Designing a nanobody against an ABC transporter domain-containing protein

A tyrosine sits between two acidic residues on a strand of our target, an ABC transporter domain-containing protein. Beside it, a helical stretch mixes leucines with charged side chains.

Target sequence: MLSLREVHKARGQGSQRYSLVIPRLELRAGQQYALVGPSGCGKSTLLDILALVSVPDRVQRFDFATSAGEYDIAELWREGLQKQLADLRSRHLGYVLQTGGLLGYLDVQSNIGLSRKLLGLADDGTVGQLAEQLEIGDQLRKKPAALSVGQRQRVSCARALAHSPQLLLADEPTAALDPLNAGRVMQLLLTQAKKQNACCLIATHDETLARSAGLAVLRIECRRDADGGVTATLGEPN

Starting nanobody: DVQLQASGGGSVQAGGSLRLSCVASQNFSRTNIRGWYRQVPGSQRERVALIIADDPDYAGSVEGRFTISRDNAKNSIYLQMNNLKPEDSAVYYCRAHKRQAYWGQGTQVTVSS

In silico complex, binder last:
Amino acid sequence: MLSLREVHKARGQGSQRYSLVIPRLELRAGQQYALVGPSGCGKSTLLDILALVSVPDRVQRFDFATSAGEYDIAELWREGLQKQLADLRSRHLGYVLQTGGLLGYLDVQSNIGLSRKLLGLADDGTVGQLAEQLEIGDQLRKKPAALSVGQRQRVSCARALAHSPQLLLADEPTAALDPLNAGRVMQLLLTQAKKQNACCLIATHDETLARSAGLAVLRIECRRDADGGVTATLGEPN
Amino acid sequence: DVQLQASGGGSVQAGGSLRLSCVASQNFSRTNIRGWYRQVPGSQRERVALIIADDPDYAGSVEGRFTISRDNAKNSIYLQMNNLKPEDSAVYYCRAHKRQAYWGQGTQVTVSS
Repeated sequence: MLSLREVHKARGQGSQRYSLVIPRLELRAGQQYALVGPSGCGKSTLLDILALVSVPDRVQRFDFATSAGEYDIAELWREGLQKQLADLRSRHLGYVLQTGGLLGYLDVQSNIGLSRKLLGLADDGTVGQLAEQLEIGDQLRKKPAALSVGQRQRVSCARALAHSPQLLLADEPTAALDPLNAGRVMQLLLTQAKKQNACCLIATHDETLARSAGLAVLRIECRRDADGGVTATLGEPN
Repeated sequence: DVQLQASGGGSVQAGGSLRLSCVASQNFSRTNIRGWYRQVPGSQRERVALIIADDPDYAGSVEGRFTISRDNAKNSIYLQMNNLKPEDSAVYYCRAHKRQAYWGQGTQVTVSS
């Protein structure tokens, strides 16, 4: 699915420098992973690279395998092939934001179906089916403002899955929820992603929840370097 | 080892047409990036046209005049160059990327006014 080797991203200089190092990352199709680490340790930076929205500074390998074939992402960035990167994002990636990120002027049904509409996919009942599976089927005509935080997150999960992406990325999808709602949202998301055979990577600082959900754990660790800057390094899965 | 053999260059009057061909010694998938670059003496090599997954991308200076295409059965790509201008005169190199870049030897295109 994804294969990265020696991928580096840096921001700032001197004692203000932040560097992310991905020595090796292998995500297998249909497998479910958690990215754990403390707040501010670069989980979002790593997700942005995998989401094809942030260009890395240095890459030995960054391959993305789809049904159409294997893409060299580093080469797409180097050649400025923005249309190809956008096509990969819109067709193959789903993204769940920590704050839900729903469009307030659209009802639930329209929020969930947006990616399908932009891709020109048939209205085949998928949006309604996903809403039932994520336990928001009776909310379809409501606007986001009428929903609880947990309901908004379930709508956000449904939206991210509506076009059947091959890769689902979630950035702290349960951080704003109480423990019972967090567990429920996590379980509903993972169950539906598994039905679609989507590869999942969920960034969370809640390692206990990730392990209880059965996710393979990838750990980011930060250190302060001799120059005062910070280096975050992705470890091997366990 | 991959070898790329470019051909089809030559001299032509402004407004004329040429078709470049590039044959690879090894198969490339439709998601491998392939294309054409050109170089005028004293300048850096510049992108002309790329193709990936049957989706072409052109430099602005050639869009509408040049067409890149692919024949995977022949391990080949082509560049159809129409309405040629003197500023199109250059050595044209084919390029393919499969884990690393591979370059052809180049073929000279000369457009006289």

Numbering runs sequentially along each chain, without an antibody scheme. Initially, the binder's CDR1 loop touches target G69 and L76, CDR2 meets Y71, L81 and Q84, and CDR3 engages D72 and E75. Every structure and binding outcome here is computed, with no measurement behind it. Each variant is compared with the parent sequence, the best design so far.

1. Binder R30 in CDR1 has no steady target contact, while D57 in CDR2 rests against target L81. Where does R30I with D57W belong: stronger binder, weaker binder, or no change? Prediction: a much weaker binder. The model finds no reliable placement for it, so contacts cannot tell us which substitution is responsible.

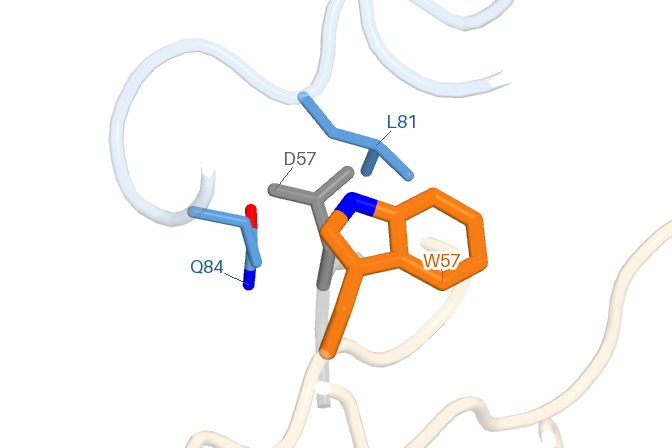
D57W beside target L81 and Q84, with the old side chain gray, the new one orange and target residues blue. These views use one predicted model apiece and draw its polar contacts as dashes; the description keeps to bonds found in a majority of the models.

2. Now R30M changes that same arginine, and T31W replaces a CDR1 threonine lying against target G69. What is the verdict? Prediction: strongly detrimental. The binding arrangement is again uncertain. Tryptophan may be too bulky to lie along the strand, though losing R30 could also matter.

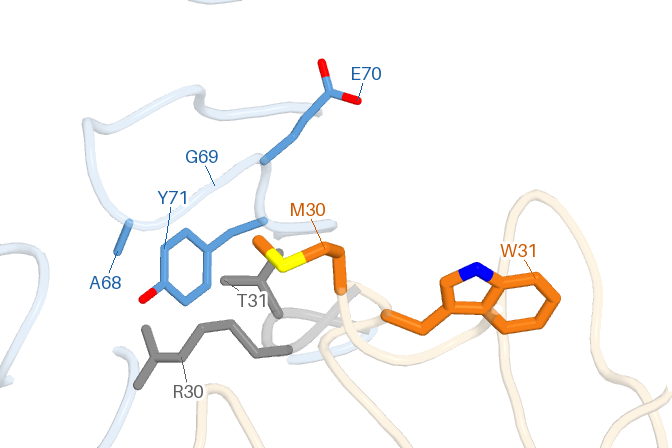
T31W and R30M, overlaid on the parent's pose, with target A68, G69, E70 and Y71.

3. Neither binder P56 in CDR2 nor A101 in CDR3 touches the target consistently. How would you rate P56G with A101D? Prediction: beneficial, most likely. D101 forms a salt bridge with target R78, although it also approaches the like-charged E75. G56 makes no steady contact. The new charge pair or a more flexible CDR2 could explain the gain, and both substitutions carry forward.

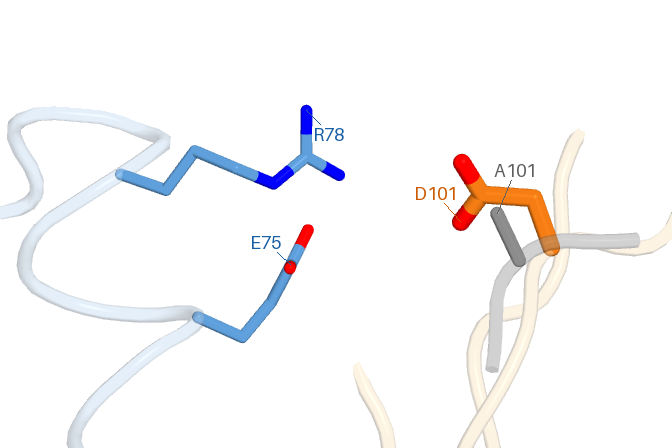
A101D with target E75 and R78.

4. Binder T31 now nestles against target A68, G69 and Y71 and hydrogen-bonds to the E70 backbone. D55 in CDR2 hydrogen-bonds to target Q84, near acidic D87. Is T31N with D55R better, worse, or the same as the parent sequence? Prediction: far worse. R55 gains a salt bridge with D87 but approaches target R91, another positive charge. N31 loses the strand contacts, and binder I33 loses its packing. Those losses plausibly outweigh the gains.

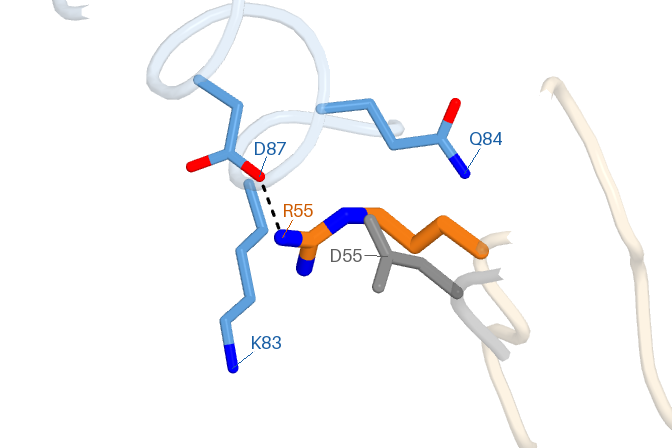
D55R with target K83, Q84 and D87.

5. I52V shortens a CDR2 side chain touching target Y71 and Q84, while K98R changes a CDR3 residue without steady contacts. Does binding go up, go down, or stay flat? Prediction: up. V52 keeps both partners and adds target L76, while R98 remains unengaged. The smaller side chain may seat more easily, but neither change is tested alone. Both join the parent sequence.

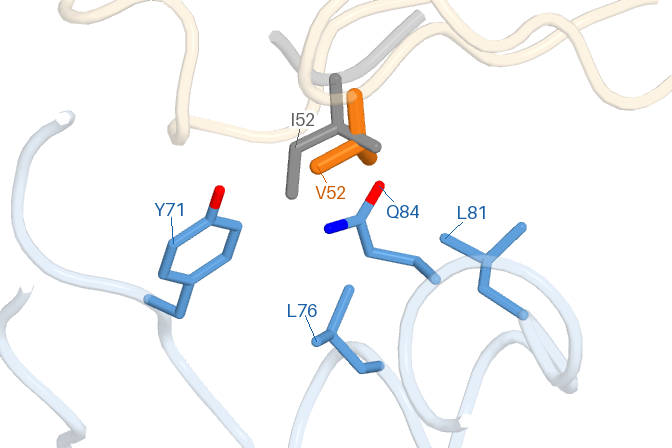
I52V with target Y71, L76, L81 and Q84.

6. Binder R34 in CDR1 has no regular target partner, and A53 in CDR2 only grazes target Y71 and Q84. Does R34M with A53L hurt binding? Prediction: no, it helps. M34 makes no steady contact, and L53 just brushes A68 and Y71. Elsewhere, hydrogen bonds appear from binder S29 to the target A68 backbone and from framework Y37 to target E79, although V52 leaves L76. The benefit may therefore be indirect. We keep both substitutions.

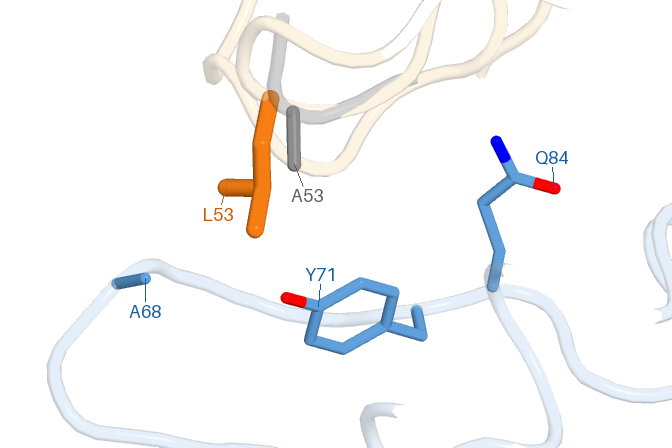
A53L with target A68, Y71 and Q84.

7. In CDR2, L50 leans on target E79 and L81, and D55 now forms a salt bridge with target K83. Does L50F with D55Q give a stronger binder, a weaker one, or no change? Prediction: a weaker binder. F50 retains both partners, and Q55 makes a backbone hydrogen bond with Q84. However, the K83 bridge disappears, as does one between framework R47 and target E79, which probably accounts for the decline.

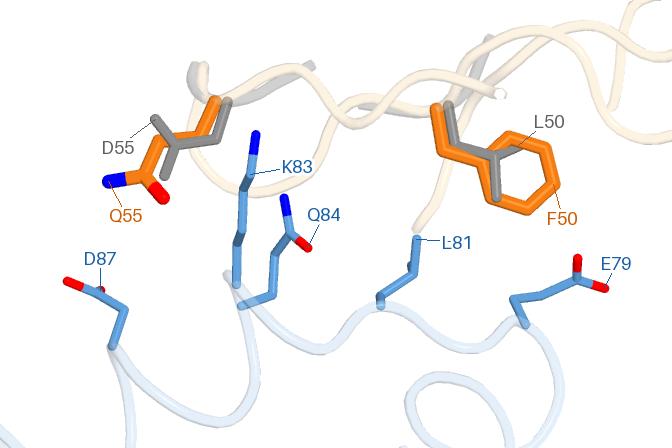
D55Q and L50F with target E79, L81, K83, Q84 and D87.

8. T31L replaces the binder threonine bonded to the target E70 backbone, and D55K reverses the charge facing target K83. Your verdict? Prediction: strongly detrimental. L31 loses hold of the strand, although binder N32 picks up the backbone bond. K55 touches Q84 and D87 without a salt bridge. Leucine's lack of a hydroxyl and the lost charge pair are both plausible causes.

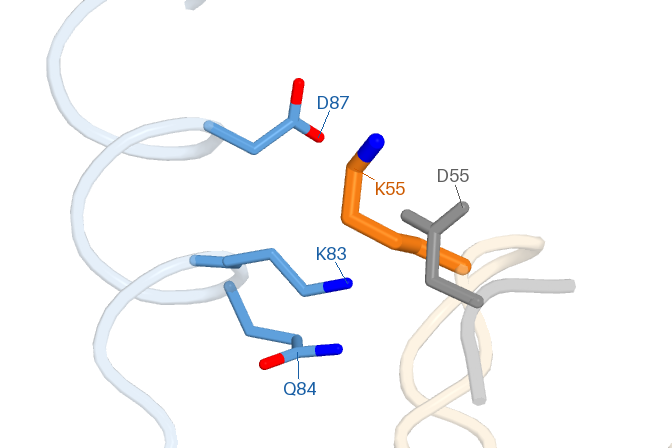
D55K with target K83, Q84 and D87.

9. Binder L50 contacts target E79 and L81, while H97 in CDR3 hydrogen-bonds to target D72 and touches E75. How do you rate L50N with H97K? Prediction: very harmful, most likely. K97 forms a salt bridge with D72, but N50 scarcely reaches its partners, and binder R47 releases E79. The added charge pair seemingly cannot repay the losses around position 50.

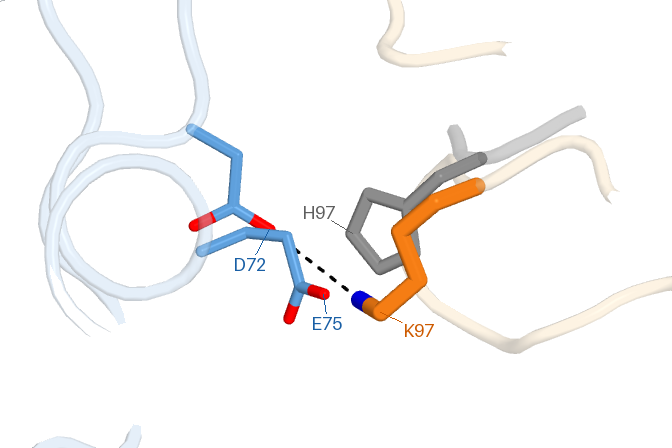
H97K with target D72 and E75.

10. T31G removes the binder side chain lying against target A68, G69 and Y71, and L50R replaces the leucine beside E79 and L81. Is this variant better, worse, or the same? Prediction: far worse. R50 forms a salt bridge with E79, but binder R47 loses its own, and G31 only skims the strand. We appear to trade one bridge for another while giving up threonine's fit.

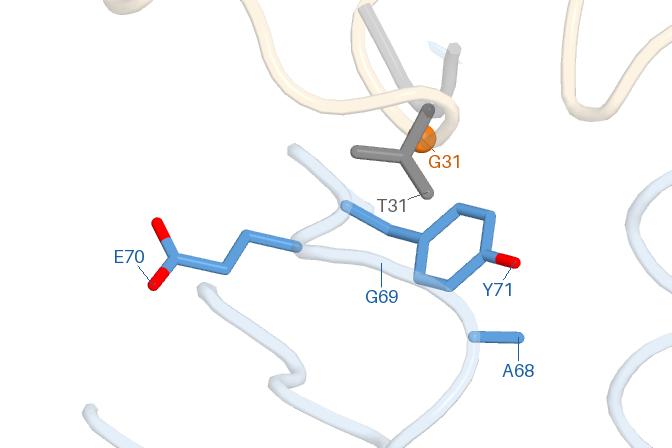
T31G with target A68, G69, E70 and Y71.

11. Binder S29 in CDR1 bonds to the target A68 backbone, and R95 in CDR3 forms salt bridges with target E75 and E79. Is binding up, down, or flat after S29T with R95E? Prediction: sharply down. T29 has no lasting contact, and E95 loses both bridges while placing negative charge near E75. Turning attraction into repulsion is the likely problem.

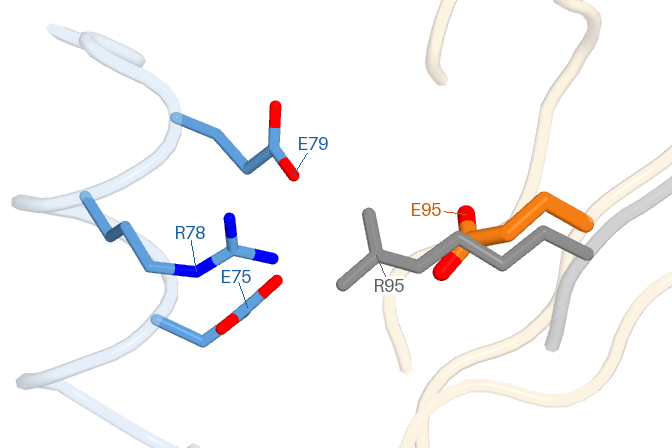
R95E with target E75, R78 and E79.

12. S29T again replaces the serine bonded to target A68, now alongside L53F, where the binder's leucine grazes A68 and Y71. Does this pair hurt? Prediction: no, binding is essentially unchanged. T29 loses the hydrogen bond, while F53 settles against A68. Unless these effects cancel, the serine's bond looks dispensable, which points toward R95E in the previous variant. The parent sequence stays.

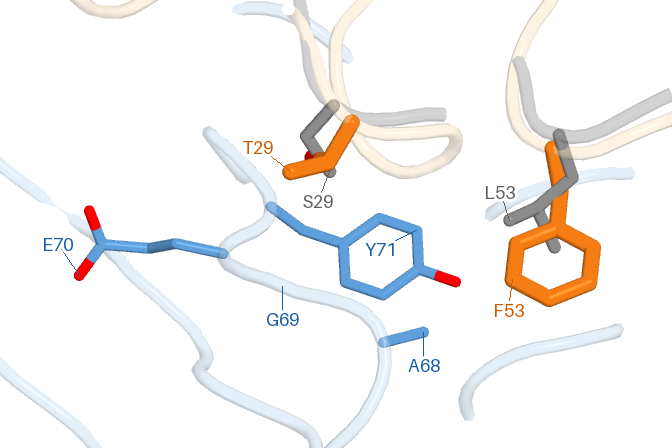
S29T and L53F with target A68, G69, E70 and Y71.

13. L53Y enlarges that lightly touching leucine, and D55T removes the binder charge paired with target K83. Stronger binder, weaker binder, or no change? Prediction: much weaker. Y53 lies against A68 and Y71, and T55 meets Q84, but the K83 bridge is gone. Binder S29 and T31 also lose contact with A68, suggesting that tyrosine competes with CDR1 for space.

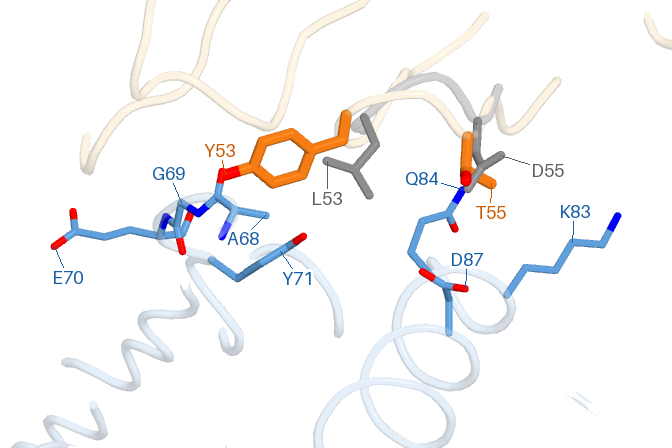
D55T and L53Y with target A68 through Y71, K83, Q84 and D87.

14. V52I restores the binder's isoleucine against target Y71 and Q84, while L53D makes the residue brushing A68 and Y71 acidic. Is this better, worse, or the same as the parent sequence? Prediction: about the same. I52 keeps valine's partners, and D53 hydrogen-bonds to Y71. Position 53 seems fairly tolerant, and valine has no clear advantage at 52. Neither substitution is kept.

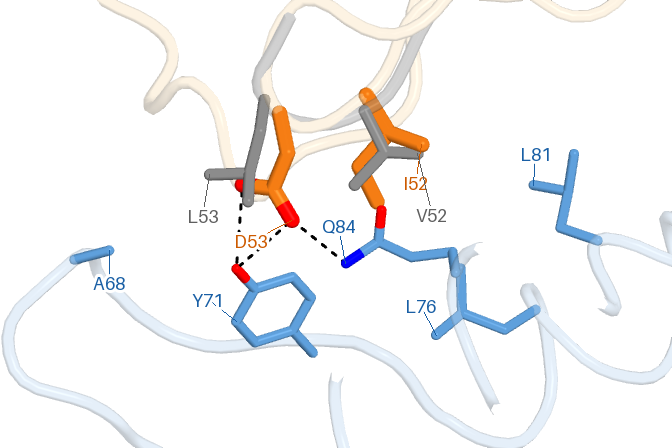
V52I and L53D with target A68, Y71, L76, L81 and Q84.

The best design is variant 6, carrying R34M, I52V, A53L, P56G, K98R and A101D. It is predicted to bind far better than the starting nanobody, with a confidently modelled interface.

Final sequence: DVQLQASGGGSVQAGGSLRLSCVASQNFSRTNIMGWYRQVPGSQRERVALIVLDDGDYAGSVEGRFTISRDNAKNSIYLQMNNLKPEDSAVYYCRAHRRQDYWGQGTQVTVSS

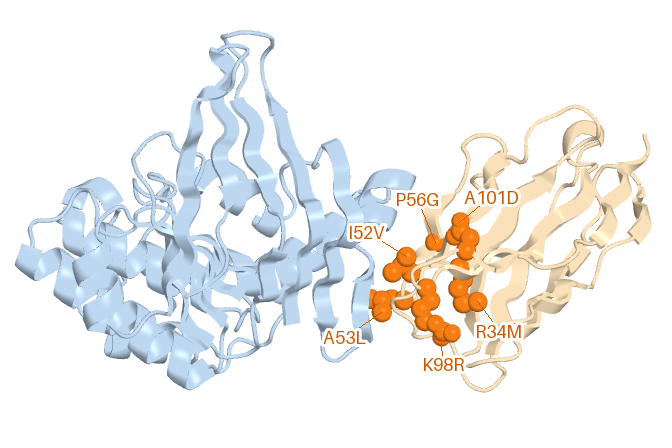
The final complex, with the target pale blue, the binder pale orange and side chains that differ from the start as orange spheres.

So what does this target want? Along its strand, the predictions favor a small hydroxyl-bearing side chain at binder position 31, where threonine combines packing with a bond to the target backbone. They favor aliphatic residues at binder positions 33, 50 and 52 to cover target Y71, L76 and L81.

Around that core, the predictions favor complementary polar partners: binder R47 and R95 for target E79, R95 also for E75, binder D55 for K83, and hydrogen bonds from binder H97 to D72 and Y37 to E79. Binder D101's bridge to R78 does not persist in the final model.

The predictions argue against replacing binder T31 or D55, putting polar residues at 50, or making 95 acidic. Because the substitutions come in pairs, each preference is an inference. Still, several variants gain a salt bridge and fare worse, so judge any new contact by what is lost alongside it.